The target is a VOC domain-containing protein from Chloroflexota.

Target sequence: MYVKAISWMGVKTEKFDELTRFFREVLNLPVMSEERDFVVFQLPNKDQVEVFGPSGPNQDFVPDSPVCGFLVDDIEQARDELIQAGIELVGPLQRVPDGYAWQHFRGPNGTLYEVTYDPERS

Starting binder sequence: MTEEEILEEFVSESFEILSKFAKEGNVKKLFDVFVEAQKTVEKFPVSDEYKKYQKKRLKLYLRAVFRFNYFDEEDIEEYFKEN

A model of the two together, with the target as the first chain:
């Protein structure tokens, strides 16, 4: 696979207001979308930082630590290369109607990551 | 209410419906609601810039409700065969 960027980072926290204030006011990240317990920041280069609060989109199994997405152009090839390397996939390949797709996996240390396909960045 | 305020309220209501169907594990209804919401936003009498903004918010929210729920791959594949 060819990794183009770390294009997405997601974090779930019980300190939603505190973390979003830090990203907005200290790191000066531009807000792309804001809802109760869900904020998307979009950097000038189109990379995204997402914050999930406890009552946001229902994601009971999101870990405490950030999850990073590695941007690829061929998500199926990337998934096959992870399998061939003996990496544990988490769930099946997921995609939505606009063509955005991802495959979660555990690194060899057990940390959750993803490979991501974004049709607007291919 | 202005047209922008009406559209904002429609999008917020759509988020609640998307969350509901994601929680139920109903991939077809989840994607159908998203697709119909995109079409509805496009028809509103507001600027193209505001439509693009609200359509992007719907995309971001759909990704969020979907991302860590690990829906059945067969349900996803069936949707894309039919659509």
């Amino acid at each position: 696979m060819y990794v183009k960027a770390i294009s997405w980072m997601g974090v779930k926290t019980e300190k939603f207001d505190e973390l979003t204030r830090f990203f907005r006011e200290v790191l000066n990240l531009p807000v792309m979308s804001e809802e109760r317990d869900f904020v998307v920041f979009q950097l000038p280069n189109k990379d995204q930082v997402e914050v999930f609060g406890p009552s946001g989109p229902n994601q009971d199994f999101v870990p405490d630590s950030p999850v990073c997405g590695f941007l690829v152009d061929d998500i199926e090839q990337a998934r096959d290369e992870l399998i061939q390397a003996g990496i544990e996939l988490v769930g099946p390949l997921q995609r939505v109607p606009d063509g955005y797709a991802w495959q979660h996996f555990r690194g060899p240390n057990g940390t959750l990551y993803e490979v991501t396909y974004d049709p607007e960045r291919s | 209410m202005t047209e922008e305020e009406i559209l904002e309220e429609f999008v917020s209501e759509s988020f609640e419906i998307l969350s509901k169907f994601a929680k139920e594990g109903n991939v077809k209804k989840l994607f159908d609601v998203f697709v119909e919401a995109q079409k509805t936003v496009e028809k509103f009498p507001v600027s193209d810039e505001y439509k693009k903004y609200q359509k992007k918010r719907l995309k971001l929210y759909l990704r969020a409700v979907f991302r860590f729920n690990y829906f059945d791959e067969e349900d996803i594949e069936e949707y894309f065969k039919e659509n």

All structures and binding outcomes here are predictions from a modeled interface, not measurements.

The first design, A64Q/R67K, gives a predicted loss in binding against the starting binder, which remains the reference. Binder R67 lies against target W8, Y100 and W102, hydrogen-bonds to Y100 and forms a salt bridge with E114. Lysine keeps the salt bridge but loses Y100 and a backbone hydrogen bond with W102, suggesting that charge alone does not replace arginine. Binder Q64 also loses alanine's contact with target P57, so either mutation could be responsible.

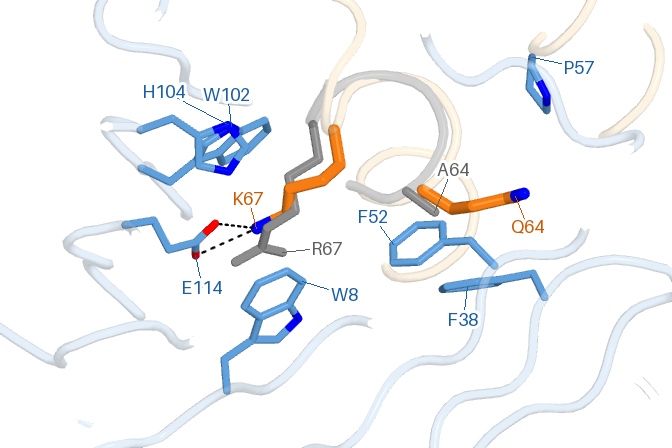
A64Q/R67K near target W8, F38, F52, W102 and E114, with old side chains in gray, new ones in orange and target residues in blue. In every panel, a dashed line is a polar contact in that particular model; the text goes by what most predictions agree on, which may be fewer bonds.

R63H/V65F also produces a predicted loss. At binder position 63, the shorter, mostly neutral histidine replaces a salt bridge to target D98 with a hydrogen bond, while binder F65 meets target P57 as valine did. The backbone hydrogen bond from binder F71 to target Q94 disappears too. The two mutations' effects cannot be separated.

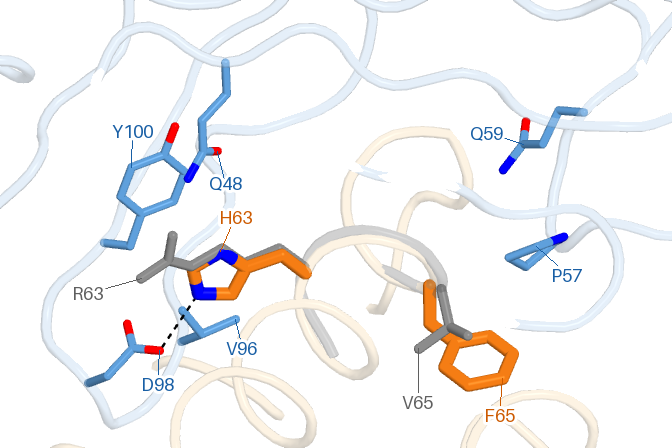
R63H/V65F with target P57, V96, D98 and Y100.

For A64V/R67H, the predicted loss is large. Binder H67 hydrogen-bonds to target H104 and E114 but gives up the E114 salt bridge and all contact with Y100. Binder V64 retains target F38 and F52 but not P57. Losing arginine's reach and charge is a plausible cause, although the branched valine may contribute.

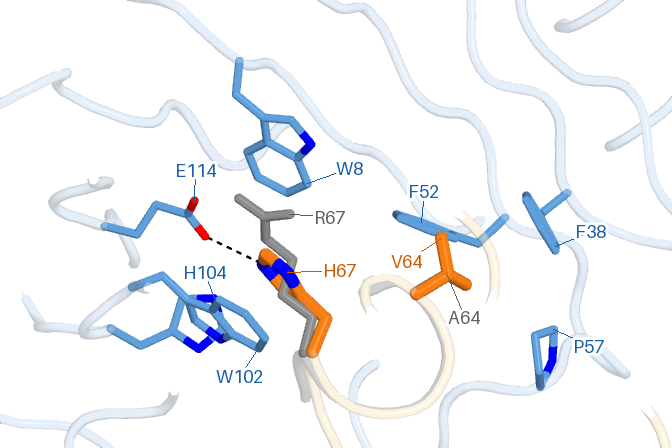
A64V/R67H among target W8, F38, F52, W102, H104 and E114.

R63L leaves predicted binding about the same, and the reference stands. Leucine trades the salt bridge with target D98 for nonpolar contact across V96, Y100 and W102, while binder K59 takes over the pairing with D98. These new interactions may offset the missing one.

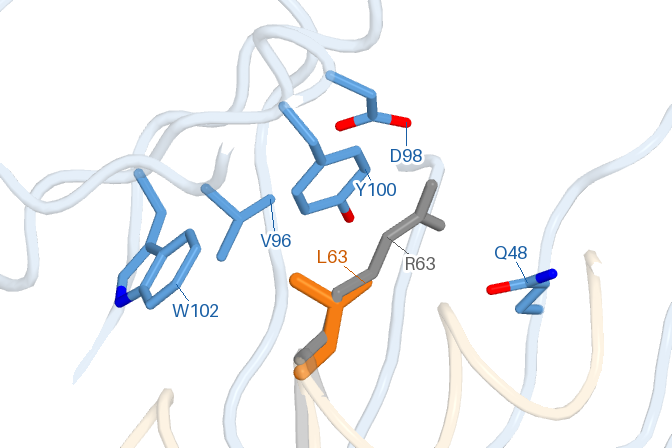
R63L beside target V96, D98, Y100 and W102.

L62H/V65A brings no clear predicted change. Binder residue 62 shifts from target V96 to P97, and the smaller A65 still reaches target P57. Elsewhere, binder R63 gains a hydrogen bond to target Q48 while binder K56 loses its salt bridge with target E120, among other exchanges that may roughly cancel.

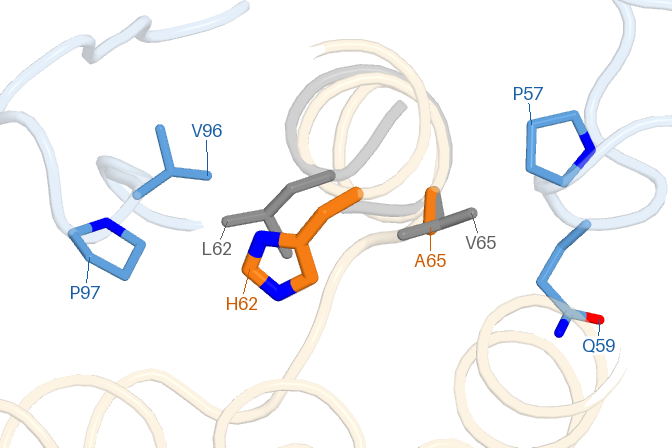
L62H/V65A with target P57, Q59, V96 and P97.

With F68R, predicted binding is again level. The binder's phenylalanine sits against target W8, V67 and H104, whereas arginine lies along F52, P57 and Q59 and hydrogen-bonds to the G53 backbone. The long polar side chain appears to find an alternative site of similar value, and it is not carried forward.

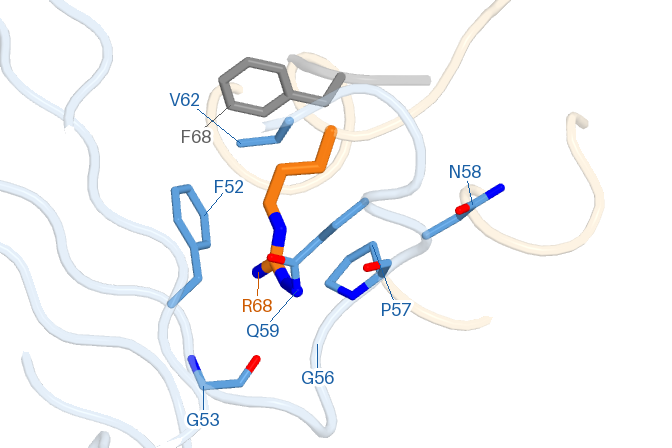
F68R near target F52, G53, P57 and Q59.

F80V results in a predicted loss. From the binder's fourth helix, F80 covers target R95, V96 and P97, but valine makes no lasting contact with the target. Binder V35 also loses target P97, and binder F66 loses target Q94. A large side chain is probably needed to span this gap and may steady the neighboring contacts.

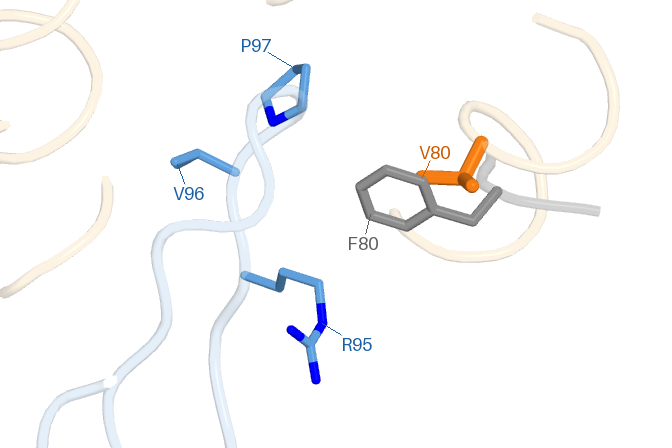
F80V opposite target R95, V96 and P97.

R63F likewise gives a predicted loss. Phenylalanine contacts target V96 and Y100 but cannot form the salt bridge with D98. Binder K59 pairs with that aspartate just as it does in R63L, so this compensation does not guarantee tolerance. Unlike leucine, the rigid ring misses target W102, suggesting that shape matters once the charge is gone.

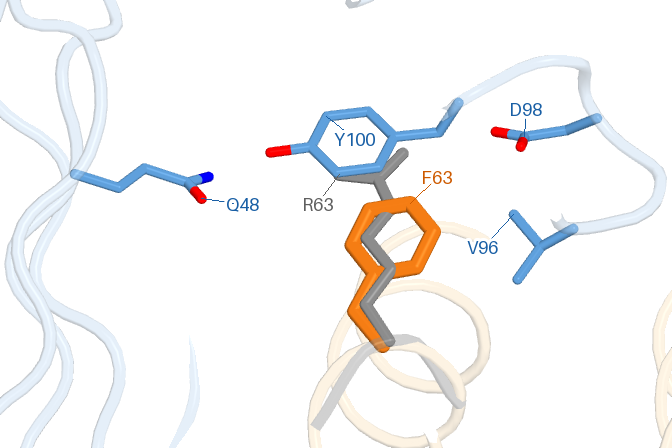
R63F with target Q48, V96, D98 and Y100.

Y61F/V65T is predicted to be neutral and is set aside. Binder F61 keeps the tyrosine's contacts with target F38 and P57, so the hydroxyl seems dispensable for that packing. Binder T65, similar to valine in shape but more polar, only grazes target P57.

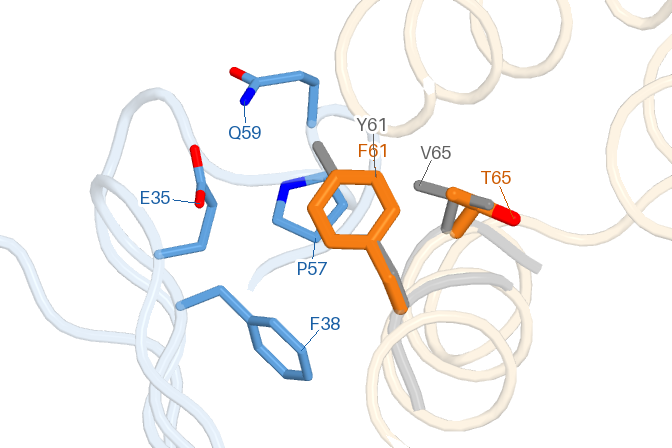
Y61F/V65T beside target E35, F38, P57 and Q59.

V65S yields a predicted gain and becomes the reference. Valine, near the end of the binder's third helix, rests on target P57, while serine only brushes P57 and N58. New contacts form nearby, between binder R63 and target W102 and between binder F68 and target F52. A small polar residue may suit this loop edge and let its neighbors settle against the aromatic surface. Alanine and threonine bring no such benefit in the earlier designs, though each comes with a second mutation.

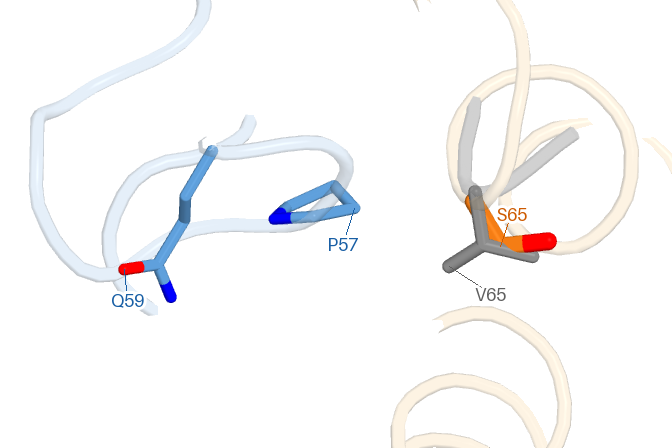
V65S next to target P57 and Q59.

Against the new reference, K23H/R67W causes a large predicted loss. Residue 23, in the binder's first helix, has only marginal target contact before and after. Binder W67 lies broadly across target W8, F52, V67, W102 and H104, but it loses Y100 and offers E114 a neutral hydrogen bond in place of a salt bridge. Adjacent binder F68 loses target W8 and F52. Missing charge and crowding at position 67 are likely causes, although the mutation is not tested alone.

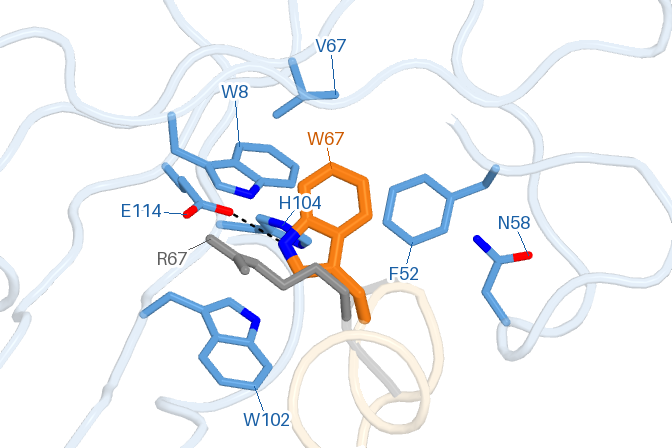
R67W among target W8, F52, V67, W102, H104 and E114.

K23R/E73N also leads to a predicted loss. In the binder's fourth helix, E73 forms a salt bridge with target R79 and touches P92; uncharged asparagine keeps only the proline contact. Binder R23 finds no stable partner on the target. The broken charge pair may account for the result despite a new one between binder E77 and target R95, but an effect of K23R cannot be excluded.

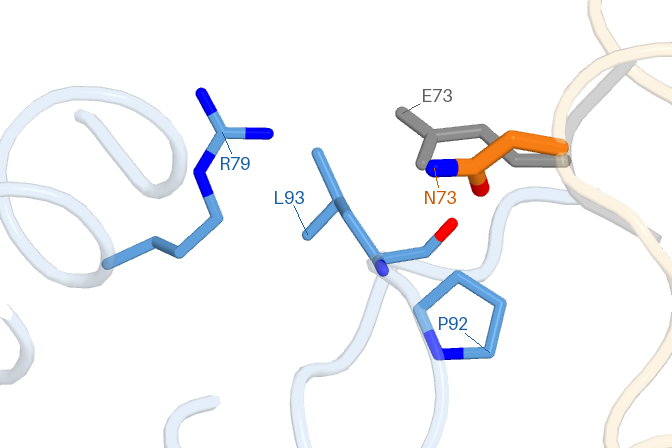
E73N with target R79, P92 and L93.

S19E/F71L gives a predicted gain and joins V65S in the reference. Binder position 19, in the first helix, has no persistent target contact as either residue. Binder loop residue 71 keeps its backbone hydrogen bond to target Q94, which requires no aromatic side chain. Nearby, binder R67, N69 and Y70 gain contacts with target F52, P57 and P92, respectively, while binder Y61 and A64 lose P57. The loop may seat better, but the contacts do not clearly explain the gain or assign it to either mutation.

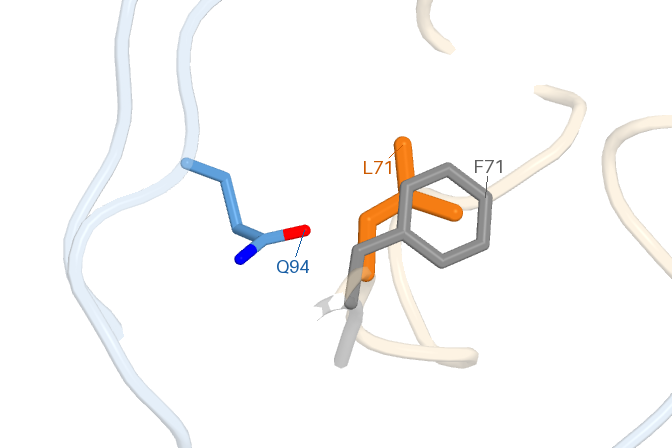
F71L beside target Q94.

K56R makes little predicted difference. Arginine in the binder's third helix stays against target M32 but does not preserve lysine's salt bridge with E120, despite carrying the same charge. That pairing appears to contribute little, and the reference keeps lysine.

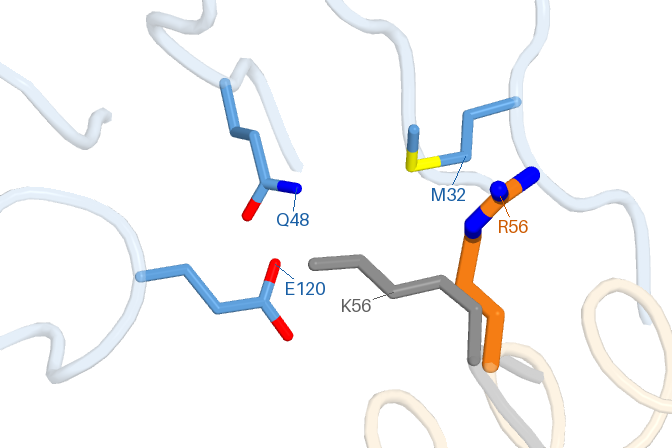
K56R near target M32, Q48 and E120.

F15K/L60Y shows neither a predicted gain nor a loss. Binder K15 adds a salt bridge with target E35. Binder Y60 keeps leucine's contacts with target M32 and V40, extends to F38 and hydrogen-bonds to Q48. Meanwhile, binder K56 loses its salt bridge with target E120 and binder N69 leaves target P57, possibly offsetting the additions.

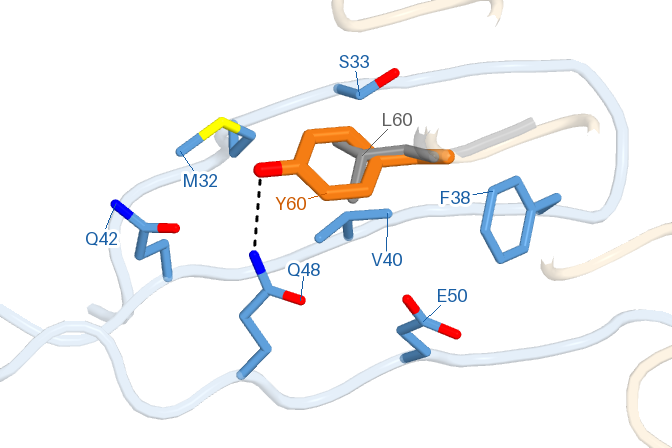
L60Y with target M32, F38, V40 and Q48.

F15K alone also leaves predicted binding essentially unchanged. The salt bridge with target E35 forms again where phenylalanine simply rested against it, but its benefit may be spent in stripping water from the charges. Comparison with the preceding design suggests that L60Y adds little as well, and neither mutation is retained.

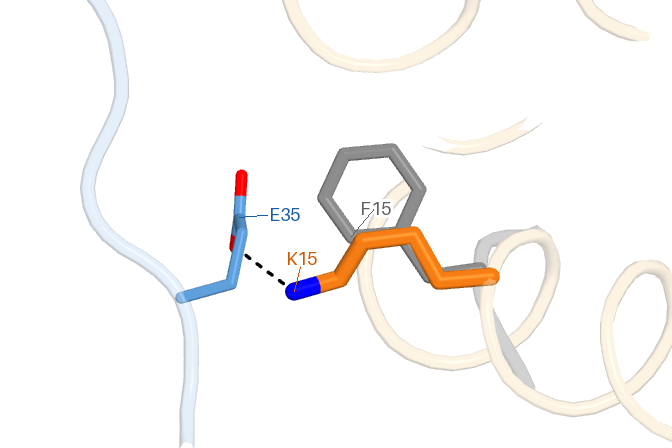
F15K opposite target E35.

For N69S, the prediction is about the same as for the reference. The shortened binder loop residue leaves target P57 and only skims N58, while binder E19, Y61 and A64 pick up contact with P57. Different binder residues seem able to cover this proline to similar effect.

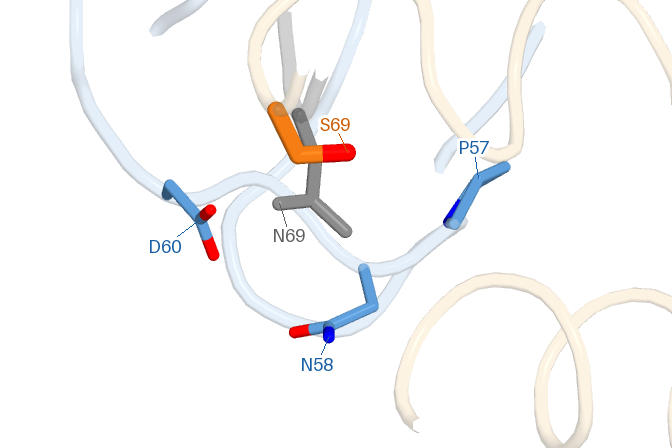
N69S beside target P57, N58 and D60.

F34Y has no appreciable predicted effect and is not kept. In the binder's second helix, either ring rests on target P97, and the added hydroxyl gains no hydrogen bond to the target. Aromatic rings generally pack well against proline, which may explain the tolerance.

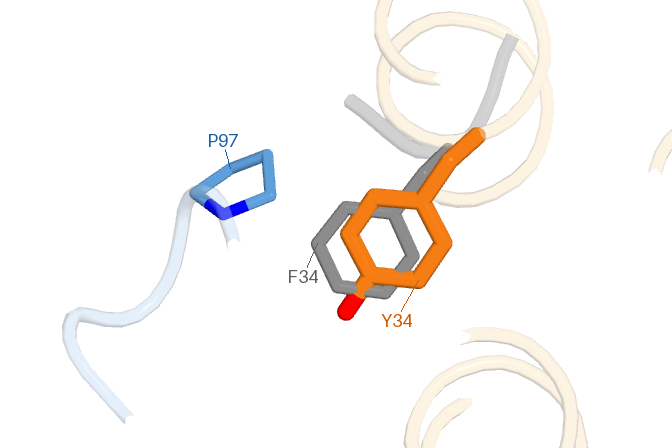
F34Y against target P97.

N69S/Y79W is also neutral in predicted binding. The larger W79 in the binder's fourth helix settles onto target P97, which tyrosine scarcely reaches, while binder S69 again gives up target P57. Binder K59 and R67 lose contact with target D98 and F52, respectively, so the added aromatic surface may be balanced by losses elsewhere.

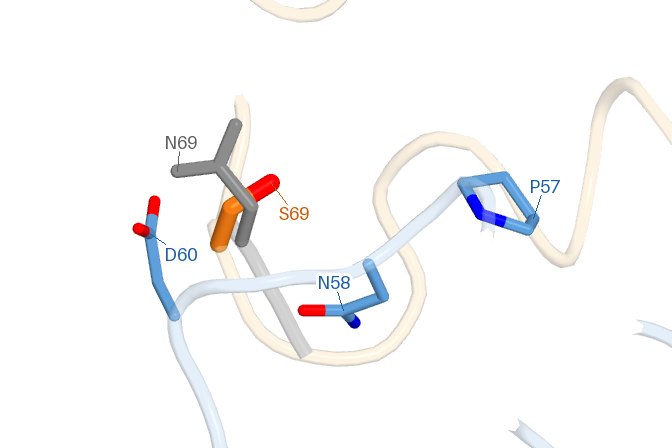
N69S in the N69S/Y79W design, near target P57, N58 and D60.

The best design overall is therefore S19E/V65S/F71L, with a large predicted gain over the starting binder and a confidently modeled interface.

Final binder sequence: MTEEEILEEFVSESFEILEKFAKEGNVKKLFDVFVEAQKTVEKFPVSDEYKKYQKKRLKLYLRASFRFNYLDEEDIEEYFKEN

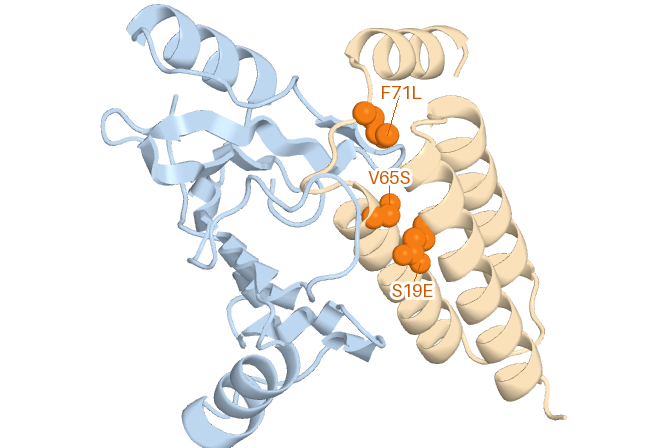
The final complex, with the target in pale blue, the binder in pale orange and the S19E/V65S/F71L side chains as orange spheres.

The predictions favor a binder whose third helix and following loop cover the target's aromatic strand surface while pairing with its charges. Arginine is preferred at binder position 67, where it lies among target W8, F52, Y100 and W102 and reaches E114. Designs with lysine, histidine or tryptophan there all show predicted losses, though each carries another mutation. Binder position 63 accepts arginine, paired with target D98, or leucine, but disfavors phenylalanine. Beside target P57, the predictions favor a small polar serine at binder position 65 and offer no support for enlarging A64. In the binder loop, F68 and Y70 meet target H104, with arginine tolerated at 68, and residue 71 holds target Q94 through its backbone.

Around this center, the predictions favor a large hydrophobic residue at binder position 80, joining F31, F34 and V35 over the target's V96–P97 segment, and possibly an acid at binder position 73 facing target R79. They argue against shrinking binder F80 or replacing R67, and show no clear return from extra polar contacts or bulk at binder positions 15, 34, 60 and 79.